# Designing a minibinder for the ribonuclease P protein component

The surface in question belongs to the ribonuclease P protein component from Cardinium. It spans helices, strands and loops, mixing hydrophobic side chains with many arginines and lysines.

Target sequence: MGKNNLPKCHRLTNRKHIKMLFQEGRRLRLHLCSVFYLQKKQEQFRCNQVLFAVSKRHLRSAVQRNKVKRLLREAYRINKYLLDDVLAPTGFAFLIGYVYTGKEEEIHYPILNKAVIRSLQHLSALLSQALY

Starting binder, 93 residues: ETEEELYRRLMKKGTKKYEENAEKNPALEAGYAILKIALALLLIDGDEDAGGFDVDFDEEDEDYDYDYEEAYELADKLFEEIAEEIREELKKQ

Modelled complex:
């Protein structure tokens, strides 16, 4: 219950921060998903902030797009401890964007869950490097 | 000009054109994510299907009543105009 919550402060909605993410950030391309990320100091950002997006052109069904967004959000929610647990000692946080780039017939939770886990492990490794 | 420098320059150019319109239409504020994602995929992957993204700002949060579908459609329309200019620039490279 507690550390698997996705409270409102973890949602990336600020226009200036979204601009920074895509203007200055990096991209990690995974199977069916692209992950954009930008590392920031905690005096500016108290927690990691995440957004989720899905292509209307590849998934024209609103039901299926909502399904993909729910699956990505759930995968993030249950796995974010992989990043959150190393956050405090580093003085950093991330702006993160997950973009589903697959088609309707390719929607598969285990693949999305694996992609989220790999992205969080990648970001955690970057935090470890910043300590040195 | 390196590929990274070209990416940042064209991303900045597309963003500036979007911002000029967003100052006059607050509904476009929600569409920044759509624009940035579409530009990134166009510039990095050459994805001609870039655009038309559905972004999950507050799908399960009831305290925000902004109509994201209207904002997304406006942002997509503007993106197509911006993307054509970006595609022409990419052909010169």
């Amino acid at each position: 219950m507690g550390k698997n919550n996705l409270p409102k402060c973890h949602r990336l909605t600020n226009r200036k921060h979204i601009k920074m993410l895509f203007q200055e950030g990096r991209r990690l391309r995974l199977h069916l998903c692209s992950v954009f990320y930008l590392q920031k100091k905690q005096e500016q950002f108290r927690c990691n902030q995440v957004l989720f997006a899905v292509s209307k052109r590849h998934l024209r069904s609103a039901v299926q797009r909502n399904k993909v967004k729910r699956l990505l959000r759930e995968a993030y929610r249950i796995n974010k401890y992989l990043l959150d647990d190393v956050l405090a000692p580093t003085g950093f946080a991330f702006l993160i964007g997950y973009v589903y780039t697959g088609k309707e017939e390719e929607i598969h939770y285990p693949i999305l869950n694996k992609a989220v886990i790999r992205s969080l492990q990648h970001l955690s490794a970057l935090l470890s490097q910043a300590l040195y | 000009e390196t590929e990274e420098e070209l990416y940042r320059r064209l991303m900045k150019k597309g963003t500036k054109k979007y911002e000029e319109n967003a100052e006059k239409n607050p509904a476009l504020e929600a569409g920044y994510a759509i624009l940035k994602i579409a530009l990134a995929l166009l510039l990095i992957d050459g994805d001609e299907d870039a655009g038309g993204f559905d972004v999950d700002f507050d799908e399960e949060d009831e305290d925000y009543d902004y109509d994201y579908e209207e904002a997304y459609e406006l942002a997509d329309k503007l993106f197509e105009e911006i993307a054509e200019e970006i595609r022409e620039e990419l052909k010169k490279q």

Nothing here was made or tested in a laboratory, so every structure and effect on binding is a prediction. Each round mutates the parent sequence, the best design so far.

## The binder's second and third helices and the loop after the second

Round 1. The starting binder has no reliable pose, so its contacts are unknown. What do Ile44→Leu in its second helix, and Asp49→Asn and Gly51→Ala in the following loop, do together?

Prediction: Affinity is higher, and all three carry forward. Leu44 rests against target Arg27 and Phe36. The backbones of Asn49 and Ala51 hydrogen-bond to target His58 and Ser55, respectively, and Ala51 also contacts Arg57. No single mutation can take the credit.

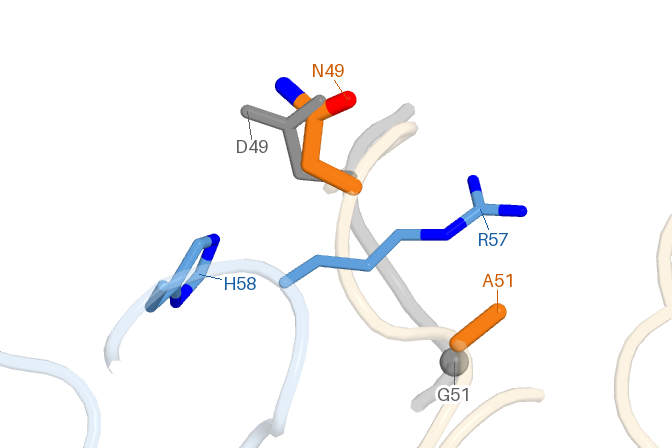
Asp49→Asn and Gly51→Ala near target Arg57 and His58, with old side chains gray, new ones orange and target residues blue. The close-ups each come from a single predicted structure, whose polar contacts are dashed; the text goes by what most predictions agree on, which may be fewer bonds.

Round 2. In the second helix, Ile37 lies against target Phe22 and Val99. In the third, Tyr64 contacts target Arg15 and Tyr72 grazes Lys56. How does the binder take Ile37→Trp, Tyr64→Glu and Tyr72→Gln?

Prediction: The combination is severely damaging, leaving no dependable pose. Tryptophan may crowd the hydrophobic contact, though either tyrosine's loss could also matter.

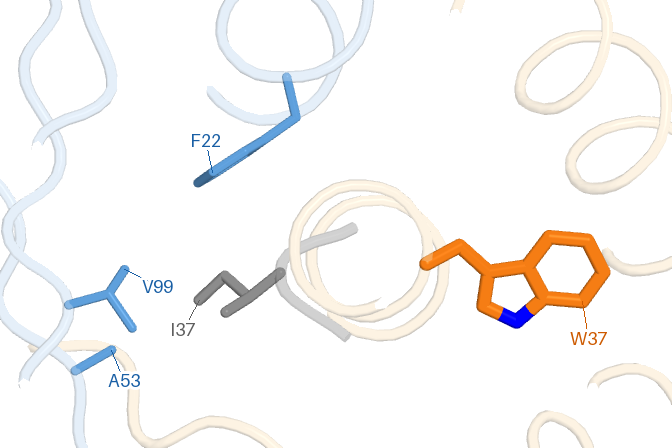
Ile37→Trp laid onto the parent's pose, beside target Phe22, Ala53 and Val99.

Round 3. What about Tyr72→Arg alone, at that light contact with target Lys56?

Prediction: Affinity is lower and the pose becomes uncertain. The ring may support the binder's fold, and added positive charge probably suits this basic surface poorly.

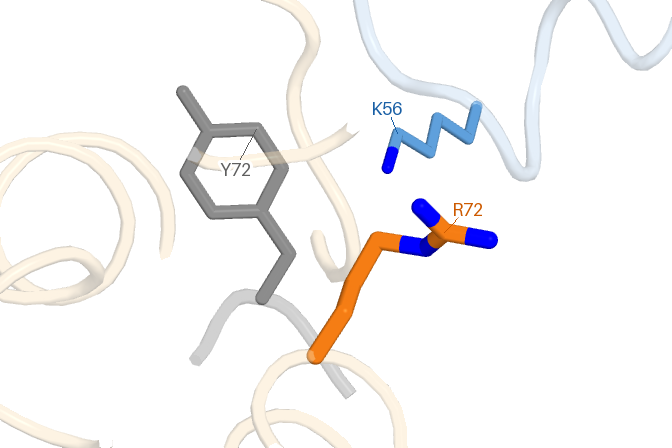
Tyr72→Arg beside target Lys56.

Round 4. Leu41, in the second helix, brushes target Arg27, Ser34, Phe36, Val99 and Thr101. How does Leu41→Tyr fare?

Prediction: It is inferior by the score, with no settled placement. A rigid ring with a hydroxyl may fit badly among so many neighbors.

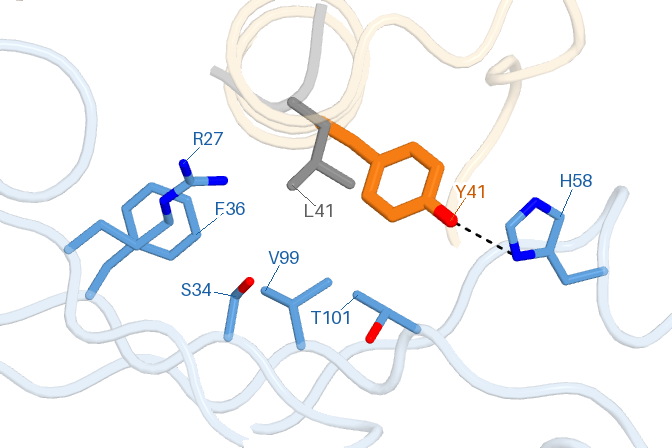
Leu41→Tyr among target Arg27, Ser34, Phe36, Val99 and Thr101.

Round 5. Loop residue Ala50 makes glancing contact with target Ser55. What follows from Ala50→Val?

Prediction: The mutation is damaging, and the model cannot place the binder reliably. Branching near the backbone may restrict the loop's shape.

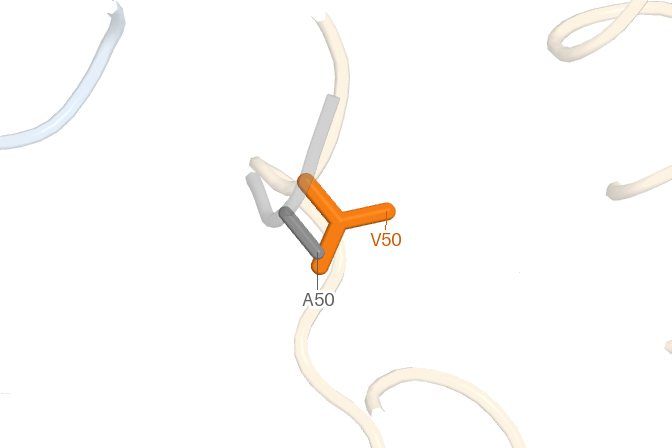
Ala50→Val, with no target residue close enough to draw.

## The binder's first helix, loops and strand

Round 6. Arg8, in the first helix, hydrogen-bonds with target Gln23 and Glu24 and leans on the latter. What does Arg8→Thr do?

Prediction: Affinity drops and the pose is unresolved. Threonine is probably too short to reach the target backbone as arginine does.

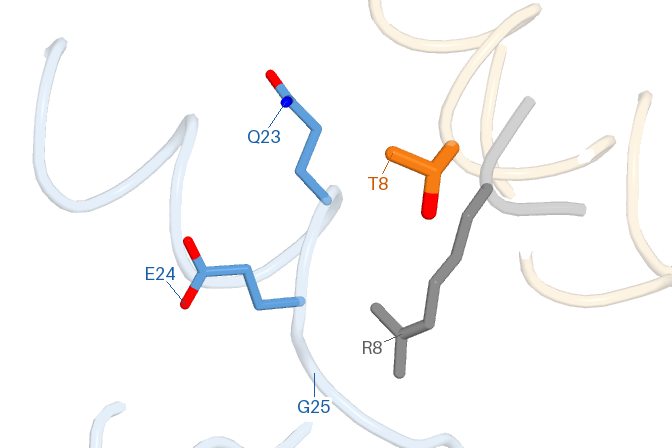
Arg8→Thr near target Gln23, Glu24 and Gly25.

Round 7. Glu4 in the first helix grazes target Arg26, Asp45 in the second forms a salt bridge with Arg27, and Ala50 skims Ser55. What comes of Glu4→Arg, Asp45→Val and Ala50→Ile?

Prediction: The variant is far inferior by the score and lacks a trustworthy pose. Losing acids near arginines and branching position 50 are both plausible causes.

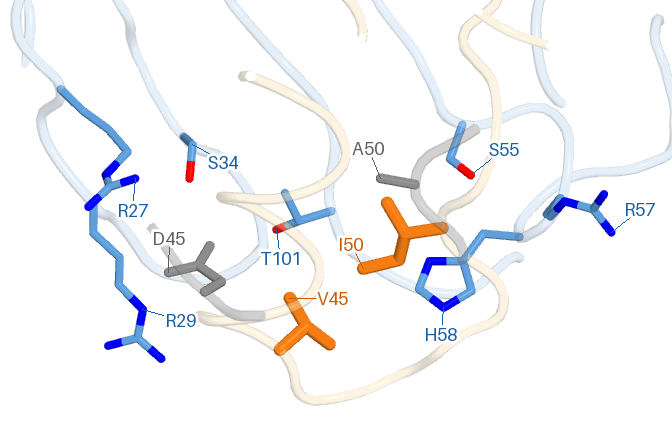
Ala50→Ile and Asp45→Val near target Arg27, Arg29, Ser55 and Arg57.

Round 8. Among the loop residues, Ala30 brushes target Arg15, Asn49 bonds to His58, and Ala51 meets Ser55 and Arg57. How do Ala30→Trp, Asn49→Ile and Ala51→Trp fare?

Prediction: Affinity is much lower, and no clear pose emerges. The loops may lack room for this much bulk, although the individual effects are unknown.

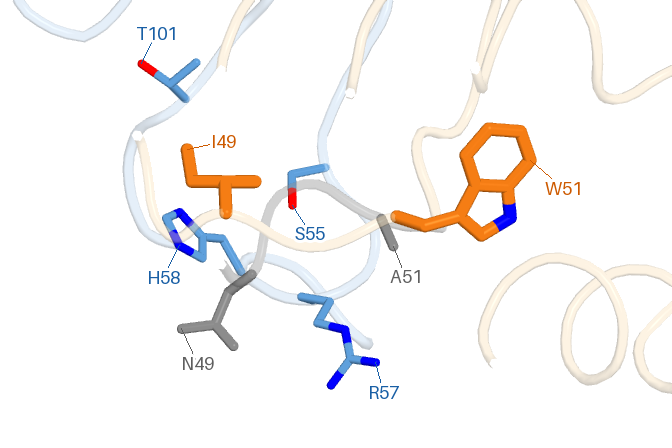
Asn49→Ile and Ala51→Trp near target Ser55, Arg57, His58 and Thr101.

Round 9. Phe53, on the binder's strand, covers target Val54, Ser55 and Val99. What happens with Phe53→Thr?

Prediction: The change is damaging and leaves the pose in doubt. Threonine favors strands but probably cannot replace the ring's hydrophobic surface.

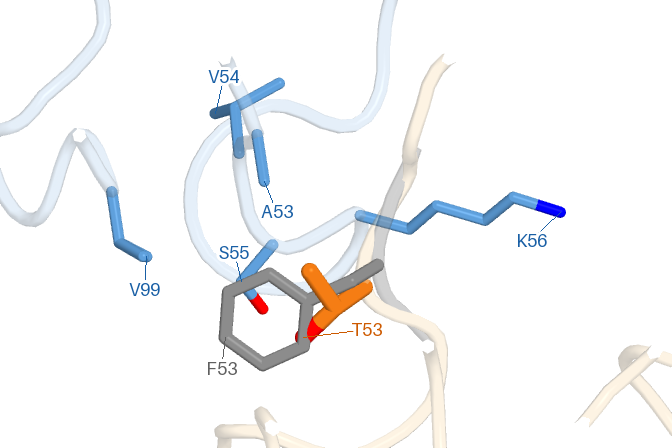
Phe53→Thr beside target Val54, Ser55 and Val99.

## The target's helix around Phe22

Round 10. Lys36, in the binder's second helix, lies against target Lys19 and Phe22. What is the effect of Lys36→Ala?

Prediction: Affinity is much higher, and Ala36 joins the parent sequence. It keeps the Phe22 contact, while binder Met11 gains Phe22, Thr15 hydrogen-bonds to Gln23, and Tyr32 reaches Ile18. A salt bridge from binder Asp76 to target Arg57 disappears. Removing a long, positive side chain beside Lys19 probably lets the helices settle together.

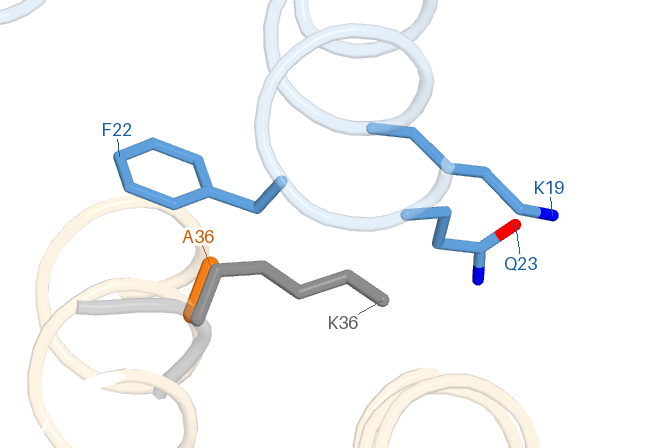
Lys36→Ala facing target Lys19, Phe22 and Gln23.

Round 11. Phe57, in a binder loop, rests on target Thr13. How does Phe57→Trp compare?

Prediction: It is inferior by the score. Tryptophan contacts target Ile18 instead, suggesting that the larger ring cannot sit in the same place.

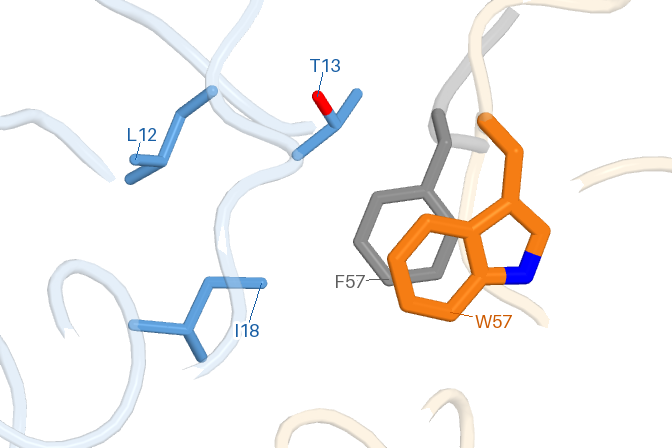
Phe57→Trp near target Leu12, Thr13 and Ile18.

## The strand pairing

Round 12. Binder Asp54 pairs backbones with target Val54, contacts it and Lys56, and forms salt bridges with Arg65 and Lys69. What does Asp54→Glu change?

Prediction: It is tolerated, with about the same score, and Asp54 stays. Glutamate keeps the pairing and both bridges, so either acid seems to serve. New bonds from binder Arg8 to target Gly25 and binder Asp61 to target Lys8 bring no clear gain.

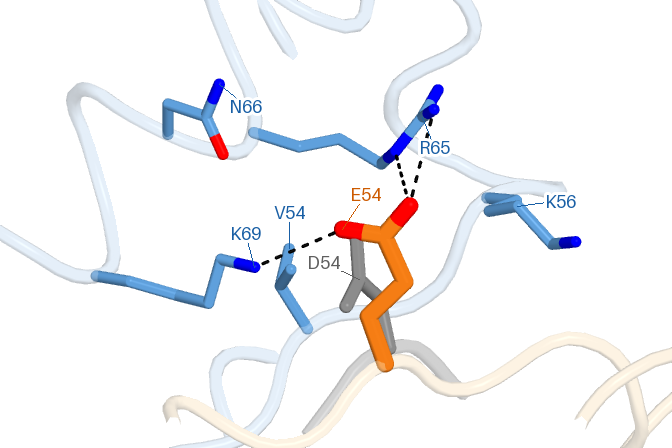
Asp54→Glu among target Val54, Lys56, Arg65 and Lys69.

Round 13. And Asp54→Tyr, at the same site?

Prediction: Affinity falls sharply. The pose shifts, and Tyr54 pairs with target Lys56. Binder Asp56 takes over the bridges to Arg65 and Lys69, and Asp58 gains Arg73, but binder Glu29 and Tyr32 lose target Arg15. An acid at position 54 probably holds the strand in register.

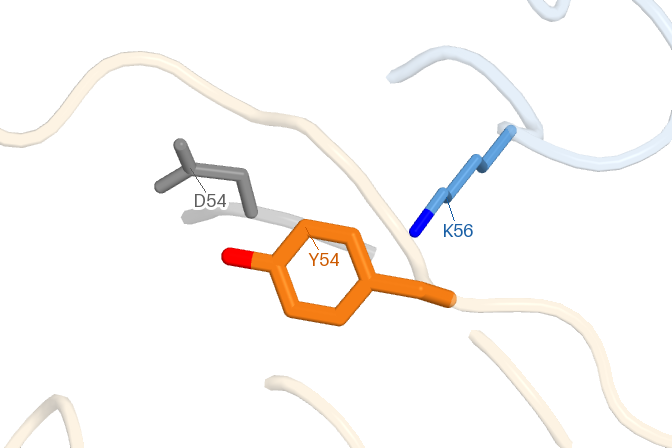
Asp54→Tyr near target Lys56, with the old binder laid onto the new pose.

## The binder's helices and the segments linking them

Round 14. Ile34, in the second helix, has no lasting target contact. What does Ile34→Val do?

Prediction: It is advantageous and carries forward. Valine makes no lasting contact either, though binder Ala51 now rests on target Arg57. The contacts hardly explain the gain, which may come from packing within the binder.

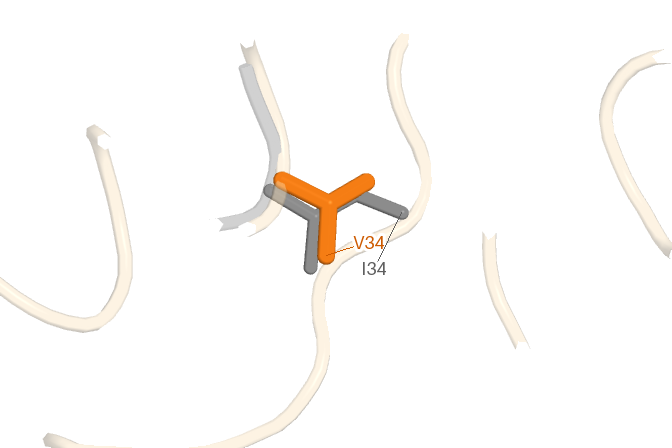
Ile34→Val, with no target residue within drawing range.

Round 15. Loop residue Ala27 also makes no steady contact with the target. How does Ala27→Met fare?

Prediction: Affinity is essentially unchanged, so Ala27 remains. Methionine finds no steady partner either, which probably explains the tie.

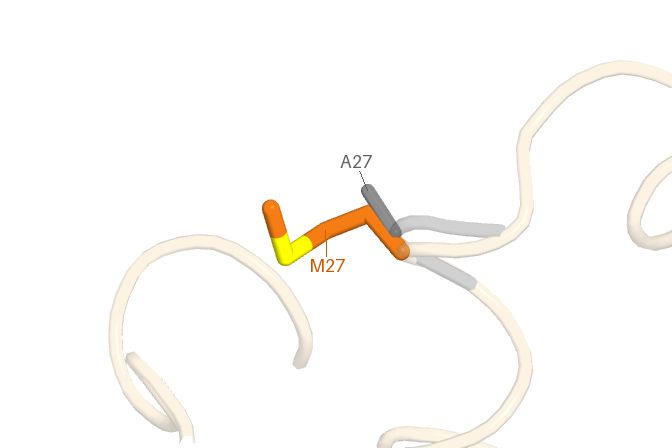
Ala27→Met, with no target residue near enough to show.

Round 16. Arg8 now bonds to target Gln23 but sits near the like charge of Arg26. Loop residue Asp47 grazes target Arg57, and strand residue Val55 brushes Leu51, Phe52, Ala53 and Lys69. What follows from Arg8→Thr, Asp47→Gln and Val55→Trp?

Prediction: Together they are strongly damaging. Thr8 and Gln47 hold no steady contacts, and Trp55 covers target Ala53, Val54, Ser55 and Val99 in a shifted pose. Despite new contacts from binder Tyr7 and Leu41, Tyr32 loses target Arg15 and Ile18, and Ile37 loses Val99. Tryptophan may displace the binder, but Arg8→Thr also hurt by itself earlier.

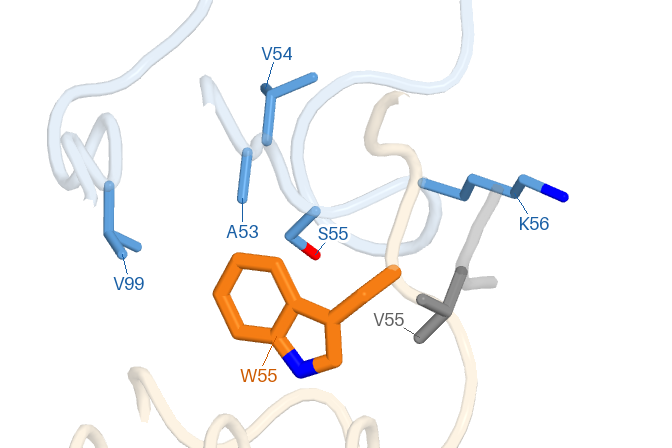
Val55→Trp near target Ala53, Val54, Ser55 and Val99, with the old binder laid onto the new pose.

Round 17. Asp76, in the third helix, now forms a salt bridge with target Lys56. What about Asp76→Glu?

Prediction: Affinity is far lower. The bridge vanishes and binder Tyr32 loses target Arg15, although binder Arg8 gains bonds to the Glu24 and Gly25 backbones. Side-chain length seems to matter here, but the contacts only partly explain so large a drop.

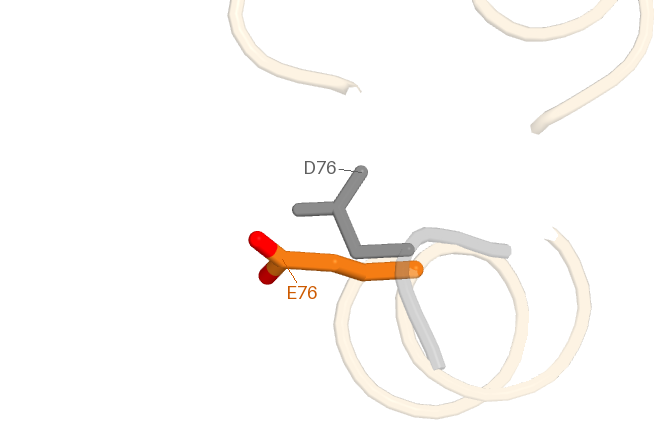
Asp76→Glu with the old binder laid onto the new pose and no target residue close enough to draw.

Round 18. Loop residue Glu60 has no persistent partner on the target. What does Glu60→Asp do?

Prediction: It is neutral, and the parent sequence stands. Aspartate keeps the charge and likewise makes no steady contact.

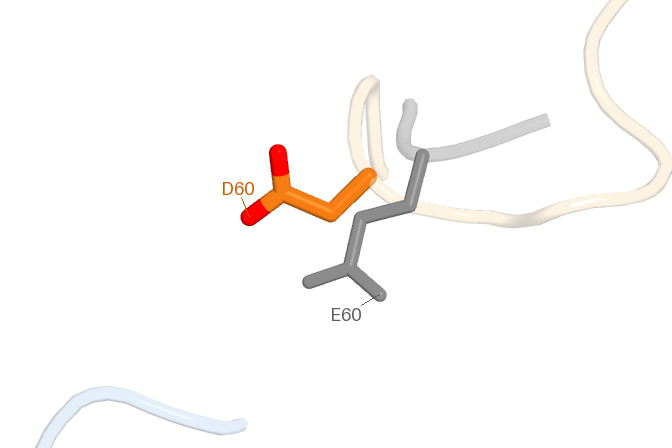
Glu60→Asp, with no target residue in drawing range.

## The whole interface

The best design comes from round 14 and carries Ile34→Val, Lys36→Ala, Ile44→Leu, Asp49→Asn and Gly51→Ala. Its predicted affinity is much higher than the starting binder's, and its modelled interface is confident.

Final sequence: ETEEELYRRLMKKGTKKYEENAEKNPALEAGYAVLAIALALLLLDGDENAAGFDVDFDEEDEDYDYDYEEAYELADKLFEEIAEEIREELKKQ

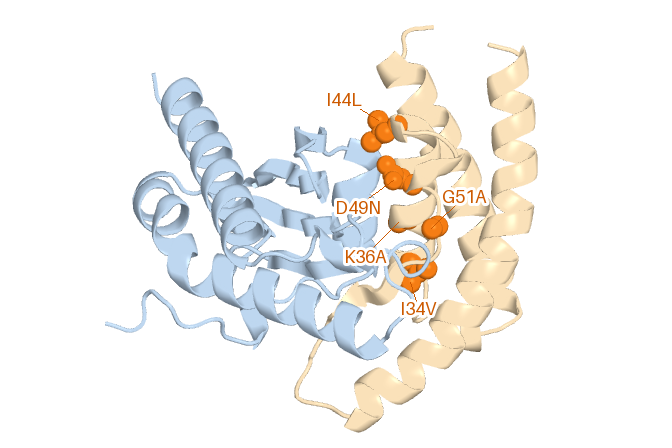
The final complex, with the target pale blue, the binder pale orange and side chains that differ from the start as orange spheres.

The predictions favor a closely fitted hydrophobic center. Binder Met11, Ala36 and Ile37 cover target Phe22, with small, uncharged alanine much preferred to lysine at 36. Leu41 and Leu44 meet target Phe36, while phenylalanines at 53 and 57 cover target Val99 and Thr13, respectively. Behind this face, valine is favored over isoleucine at 34.

Around the center, they favor a strand paired with the target's and acids facing its basic residues. Binder position 54 takes aspartate or glutamate opposite Arg65 and Lys69, whereas 76 prefers aspartate opposite Lys56. Binder Glu29 and Asp45 add bridges to target Arg15 and Arg27, and the long Arg8 is worth keeping near target Gln23.

The predictions argue against larger rings at 41 or 57, branching at 50, threonine at 53, arginine at 72 and losing the acid at 54.